# A nanobody against a bacterial low molecular weight phosphatase

The nanobody covers a mixed surface on its target, a bacterial protein of the low molecular weight phosphatase family. Hydrophobic side chains from strands, loops and the C-terminal helix form a patch bordered by acidic and basic residues. All structures here are models, and every gain or loss in binding is a computed prediction, untested by experiment.

Target sequence: MSKKRILFLCTGNYYRSRYAEELFNHLAARDGLRWVATSRALALERGKDNVGPIARSTIAALTADSIAPAGANRMPLACTADDLAAADLVVAVKEAEHRALLTERFEGWEDRVIYWHVHDIDMAHPAQALAELKQHVTALAQQLAEAVKA

Starting nanobody: QVQLVESGGSLVQPGGSLRLSCAASGRLDLINNVGWFRQAPGKEREFVAAIRRRGSSTNYADSAKGRFTLSRDNTKNTVYLQMNSLKPDDTAVYYCAATLLIRFTSDQEEYAYWGQGTQVTVSS

This is the structural model for those sequences.
Amino acid sequence: MSKKRILFLCTGNYYRSRYAEELFNHLAARDGLRWVATSRALALERGKDNVGPIARSTIAALTADSIAPAGANRMPLACTADDLAAADLVVAVKEAEHRALLTERFEGWEDRVIYWHVHDIDMAHPAQALAELKQHVTALAQQLAEAVKA
Amino acid sequence: QVQLVESGGSLVQPGGSLRLSCAASGRLDLINNVGWFRQAPGKEREFVAAIRRRGSSTNYADSAKGRFTLSRDNTKNTVYLQMNSLKPDDTAVYYCAATLLIRFTSDQEEYAYWGQGTQVTVSS
Repeated sequence: MSKKRILFLCTGNYYRSRYAEELFNHLAARDGLRWVATSRALALERGKDNVGPIARSTIAALTADSIAPAGANRMPLACTADDLAAADLVVAVKEAEHRALLTERFEGWEDRVIYWHVHDIDMAHPAQALAELKQHVTALAQQLAEAVKA
Repeated sequence: QVQLVESGGSLVQPGGSLRLSCAASGRLDLINNVGWFRQAPGKEREFVAAIRRRGSSTNYADSAKGRFTLSRDNTKNTVYLQMNSLKPDDTAVYYCAATLLIRFTSDQEEYAYWGQGTQVTVSS
């Protein structure tokens, strides 16, 4: 009885894709979706100065919605070809940043990924970026729920 | 929501050609593949072909290979099925369908959105 897999990608797998993973899995459990999310970094090395396993802004945003992050102790993980091949749906959260990384590092995948367009206010305004991401993740979960009923 | 509208179905003689269109609207950002299925009277719906919404990759059923060609116009969010060398066995209602899945699939249950269908009739 296997679930379908969604893979969220961001640059470092420290805040944006971790938020997307945790929120999606919360919504999927709540709504009985047969989907599970995981997340990976397109350029793990660019987060070498990040402190801790997950961004405080990600924890704060999840806590504000009463979501206990199951993966709070997991360190960021680099994306592999096997991760991409195992996914049923792949989402990169910021096209302006992530299309180039996919083109460079995972040839052939740059056109197989769904790109979101979170605004370029990353570390300076993480709460605002996560609020935009919440809208995208919520819409995704709703769209998947509607697909099951059809 | 995603809406798909087919057009271009017609009566055509054997050996003729026809181009079907599928215009998509709504929340298209999560759609990975658009496909065509067909259903002849008294038969089950069967896969014809699918095209990736981004890039140029296609997948054709054996019955379509060499005769049918998929293309798309991203400025109009429209997928085209060019059907050549039509045979009476191609007579069917043709349905456009869309899936969120990355992989190509011929399983109609994996397509989340469907059009109303357009009739193609190939008569001798």

Numbering is sequential along each chain and follows no antibody scheme. At the start, CDR3 lies against the target's D88 and its neighbours, CDR1 reaches target I114 and the helix, and CDR2 sits beside target D111 and R112. Each variant is compared with the parent sequence, meaning the best design up to that point.

## CDR1 and CDR3 along the target's loops

The first mutation, N32K in CDR1, gives a predicted loss. The asparagine only grazes target L89, R112 and I114, and with lysine the nanobody can no longer be placed reliably. A long, positive side chain is probably a poor match for two aliphatic residues and an arginine.

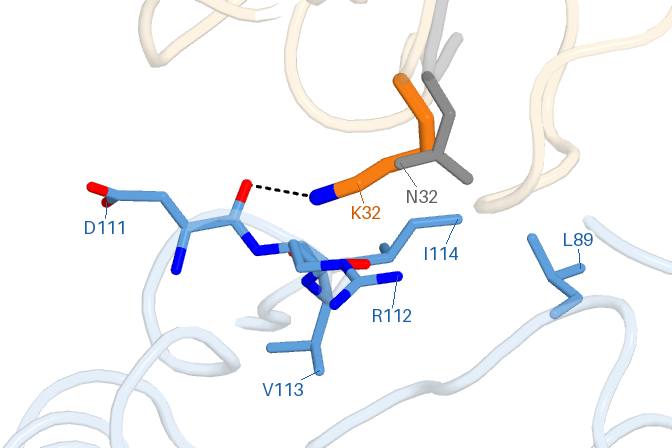
N32K near target L89, R112 and I114, with the old side chain gray, the new one orange and the target's residues blue. These views use one predicted model apiece and draw its polar contacts as dashes; only those that persist from model to model count as bonds in the text.

I102A and R103Y, made together in CDR3, bring a large predicted gain. I102 rests against target D88, L89, V90, W109 and R112, with a main-chain hydrogen bond to the backbone of D88. Alanine keeps that bond and the W109 contact, and its backbone now also bonds to R112. Next door, R103 forms a salt bridge with target D88 but lies near the positive target K4, whereas tyrosine hydrogen-bonds to D88 and packs against it.

Elsewhere, the nanobody's N32 gains a bond to the backbone of target R112 and its R54 a salt bridge to target E95, while its L30 loses some packing. A smaller residue may let CDR3 seat better, and a neutral one may relieve repulsion, but this variant cannot separate the two. Both mutations enter the parent sequence.

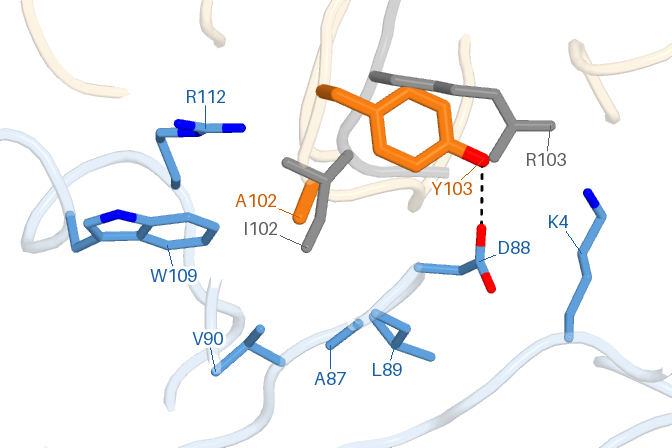
I102A and R103Y with target K4, D88, L89, V90, W109 and R112.

In CDR1, L30N yields a predicted gain. By now the leucine packs only against target Q143. Asparagine hydrogen-bonds to target W116 and Q143 and lies against I114 and L140, while the nanobody's R27 picks up contacts with the helix. An amide seems to suit this spot because it can satisfy polar groups at the edge of the hydrophobic patch. N30 is carried forward.

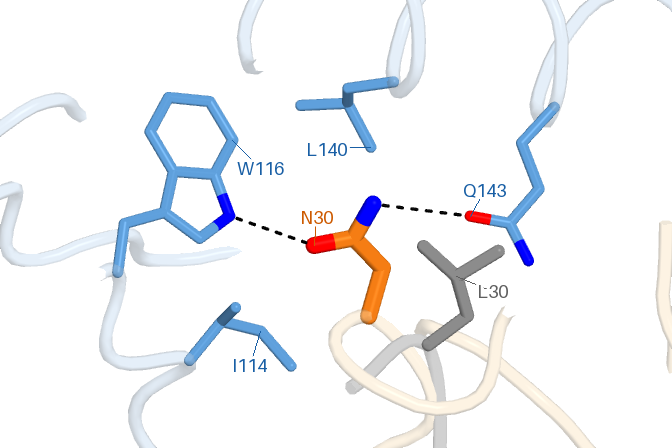
L30N among target I114, W116, L140 and Q143.

With A102P, the result is a large predicted loss. The alanine's backbone bonds to target D88 and R112, and the proline variant has no dependable binding pose. Proline lacks an amide hydrogen and restricts the main chain, so it probably disrupts this backbone pairing.

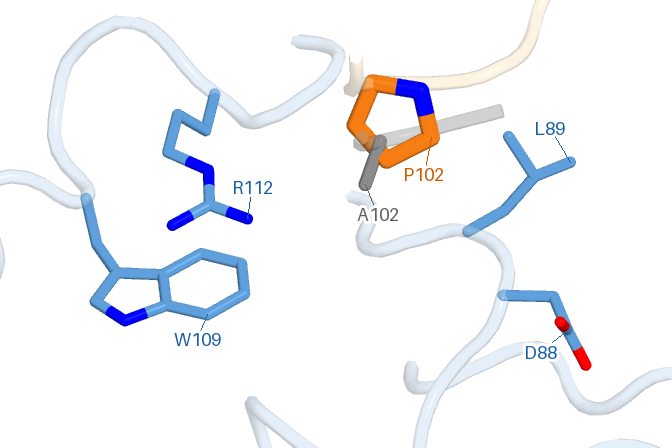
A102P beside target D88, L89, W109 and R112.

Combining A102R with Y113R in CDR3 causes a large predicted loss. In the parent sequence, A102 makes its backbone bonds and Y113 hydrogen-bonds to target E146; the variant's placement is too uncertain to show what replaces them. Arginine at 102 could be crowded, or repelled by target R112, but either mutation might be responsible.

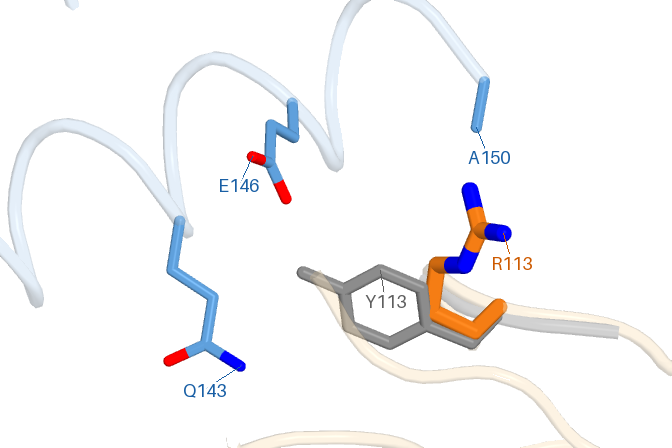
Y113R, laid onto the parent's pose, with target Q143, E146 and A150.

## CDR2 and CDR1 around target D111 and R112

R54N in CDR2 leaves predicted binding essentially unchanged. In this parent's model, the arginine leans on target Y115 and sits near the like-charged R99, without the E95 salt bridge seen earlier. Asparagine just brushes target R99, D111 and V113. Lost packing and reduced repulsion may cancel, and the parent sequence keeps R54.

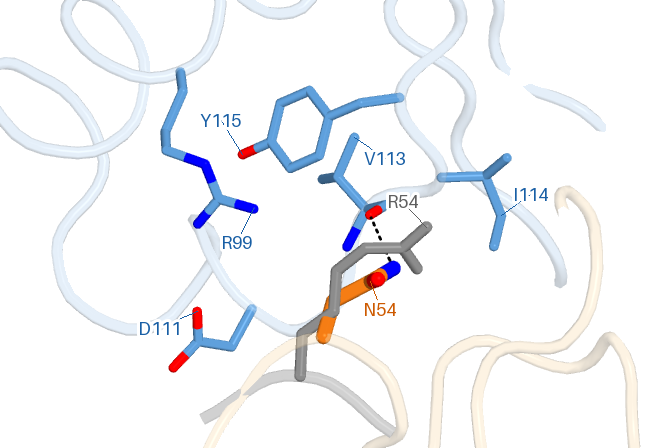
R54N near target R99, D111, V113 and Y115.

N32V produces a large predicted gain. Asparagine here packs against target I114 alone, while valine contacts both I114 and R112. The nanobody's L100 also settles against target L89 and its Y113 bonds to target Q143, although a few other contacts with the helix disappear. A compact nonpolar side chain probably suits I114 and the aliphatic stem of R112 better than an amide or the lysine tried earlier. V32 joins the parent sequence.

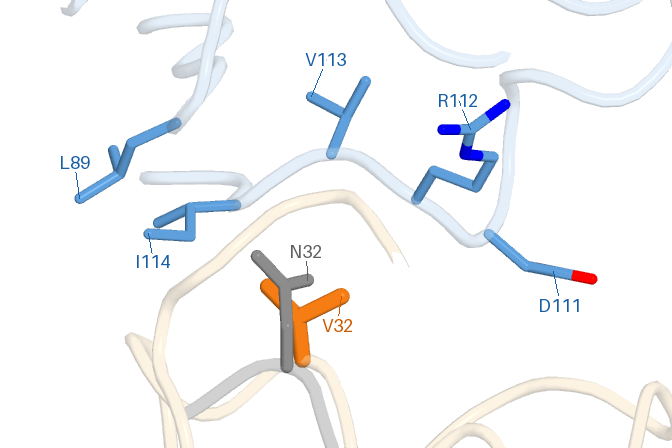
N32V with target L89, R112 and I114.

## The target's L89 patch and its charged borders

L100K in CDR3 leads to a large predicted loss. The leucine lies against target L89, and no convincing complex emerges with lysine. The likely cost is burying a charge against a hydrophobic surface.

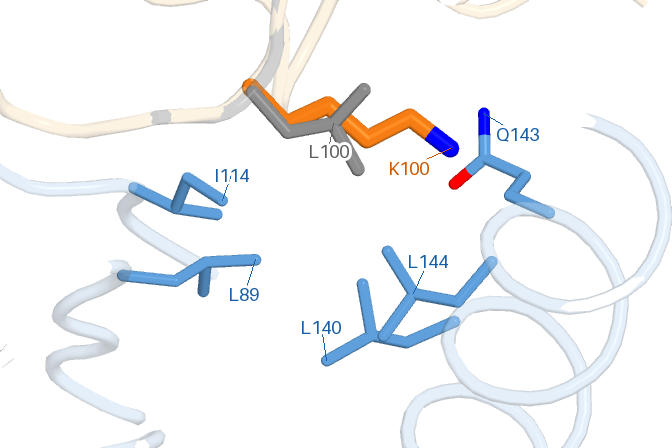
L100K, superimposed on the parent's pose, with target L89, I114, L140 and L144.

For R52K together with Y103R, the prediction is a large loss. Lysine at 52 keeps a positive charge near target R112 but gives up the arginine's packing against it. Arginine at 103 trades the tyrosine's hydrogen bond and packing for a salt bridge to target D88, again close to target K4. The nanobody's L101 loses contact with target W35, and A102 now touches target R112 without its backbone bond. Either mutation may contribute, and the salt bridge evidently does not make up the difference.

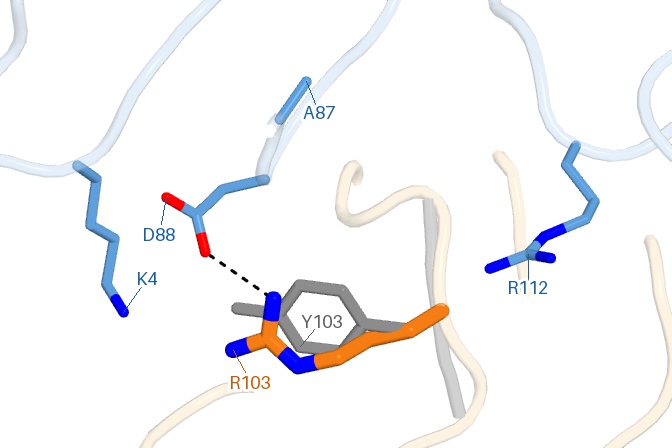
Y103R beside target K4, A87, D88 and R112.

R54Y comes out as a predicted loss. In the current parent, R54 does form the salt bridge with target E95, though it remains near R99. Tyrosine makes only glancing contact with target D111, and the nanobody's R27 loses a hydrogen bond to target H136. Losing the salt bridge is a plausible cause, and would fit the neutral result of R54N, whose parent had no such bridge to lose.

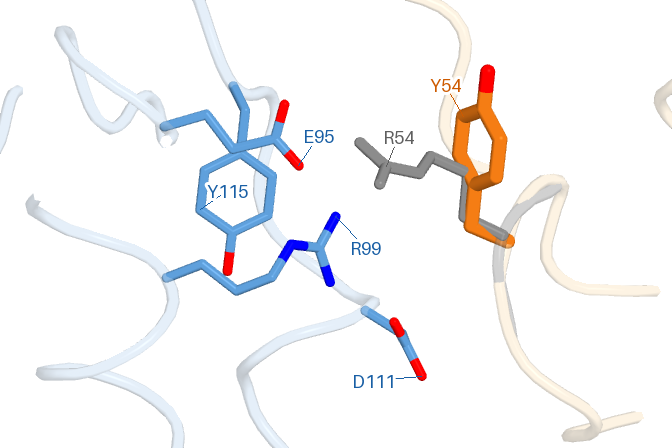
R54Y with target E95, R99, D111 and Y115.

Pairing L100F with Y103R makes no appreciable difference to predicted binding. Phenylalanine keeps the leucine's contact with target L89 and extends to Q143 and L144 on the helix. R103 again bridges to target D88 near K4, and the nanobody's L101 again leaves target W35. The ring's extra packing may offset a cost at 103, though neither mutation is tested alone. The parent sequence stays as it is.

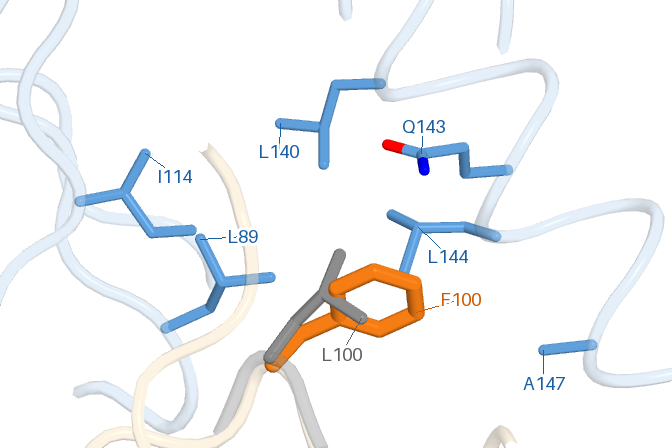
L100F among target L89, I114, L140, Q143 and L144.

A102D results in a large predicted loss. Alanine fits against target W109 while its backbone bonds to D88 and R112, and the aspartate variant cannot be positioned with confidence. A carboxylate here would probably be partly buried and uncomfortably close to target D88.

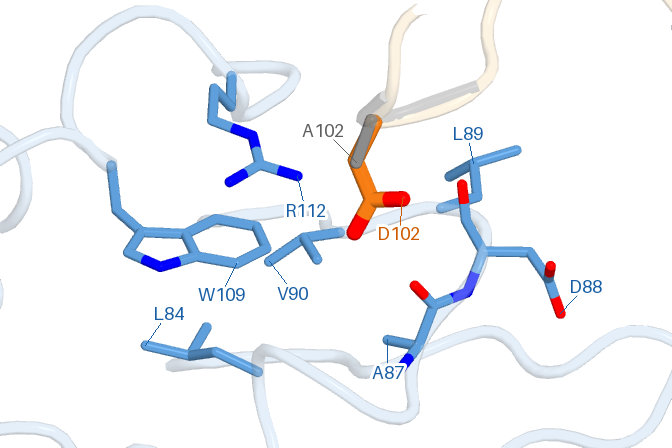
A102D, overlaid on the parent's pose, with target D88, L89, V90, W109 and R112.

L100E carries a large predicted loss. Leucine's packing against target L89 gives way to a model with no trustworthy interface. Since lysine fares similarly, the trouble appears to be charge of either sign at a site that accommodates nonpolar side chains.

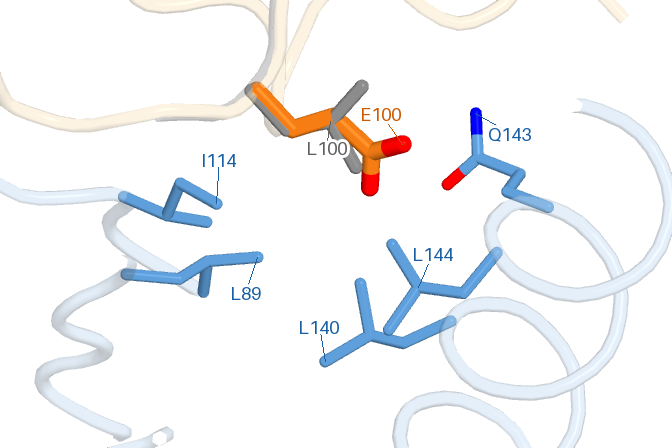
L100E, placed in the parent's pose, with target L89, I114, L140 and L144.

Together, L101I and Y103H give a predicted loss. Isoleucine touches target W35 and D88 just as leucine does, but histidine hardly reaches D88 or R112 and lacks the tyrosine's hydrogen bond. The contacts point toward position 103, although a cost from the different branching at 101 cannot be excluded.

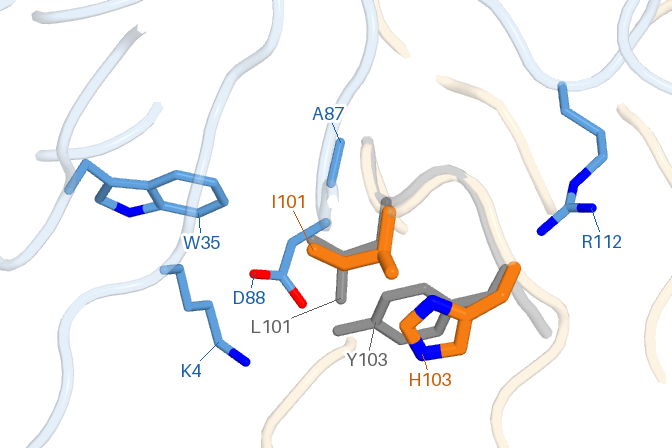
L101I and Y103H near target K4, W35, D88 and R112.

The CDR2 mutation R52E registers a predicted loss. Arginine packs against target R112 despite their shared charge. Glutamate loses that contact and lies near the acidic target D111, and the bond from the nanobody's R27 to target H136 also goes. With opposite charges adjacent on this loop, reversing the nanobody's charge seems to exchange one repulsion for another while sacrificing packing.

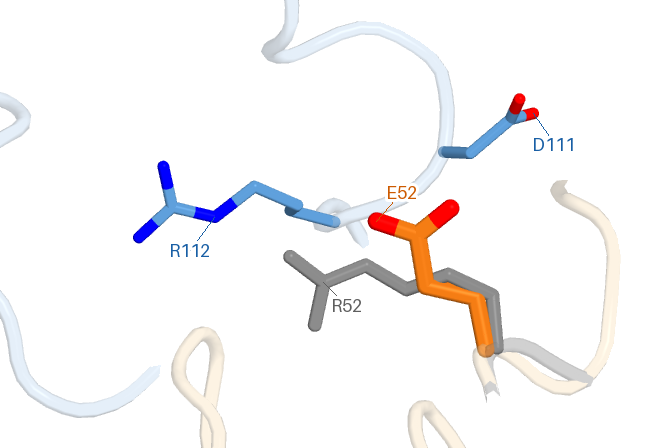
R52E beside target D111 and R112.

## The interface as a whole

The best design carries L30N, N32V, I102A and R103Y. It shows a large predicted gain over the starting nanobody, and its interface is modelled with confidence.

Final nanobody: QVQLVESGGSLVQPGGSLRLSCAASGRLDNIVNVGWFRQAPGKEREFVAAIRRRGSSTNYADSAKGRFTLSRDNTKNTVYLQMNSLKPDDTAVYYCAATLLAYFTSDQEEYAYWGQGTQVTVSS

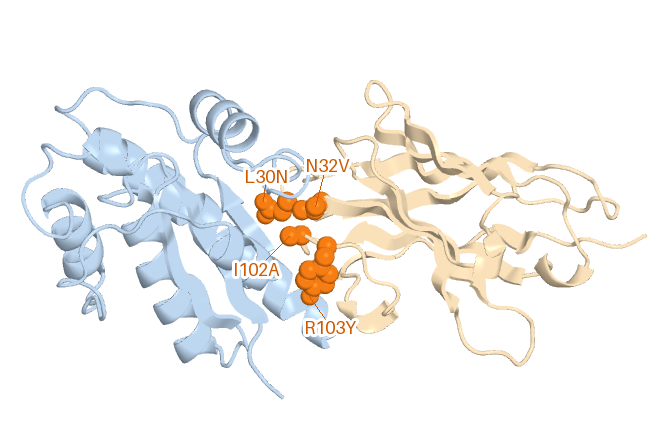
The final complex, with the target pale blue, the nanobody pale orange and the side chains that differ from the start as orange spheres.

The predictions favor a CDR3 that pairs its backbone with target D88, with a small residue at 102 and a tyrosine at 103 that both packs and hydrogen-bonds; their benefit is established only as a pair. Position 100 calls for a hydrophobic side chain against target L89, and leucine at 101 maintains contact with target W35. In CDR1, the preference is for compact, nonpolar valine at 32 against target R112 and I114, and asparagine at 30 to bond with target W116 and Q143. In CDR2, nothing tried improves on the arginines at 52 and 54, which meet target R112 and E95 respectively.

The models argue against charge at 100, lysine at 32, and proline or aspartate at 102, with arginine there also suspect. They likewise disfavor glutamate at 52 and tyrosine at 54. Opposite charges sit close together on this target, K4 with D88, E95 with R99 and D111 with R112, so a charge placed to attract one has to be weighed against its neighbour and against any packing it replaces.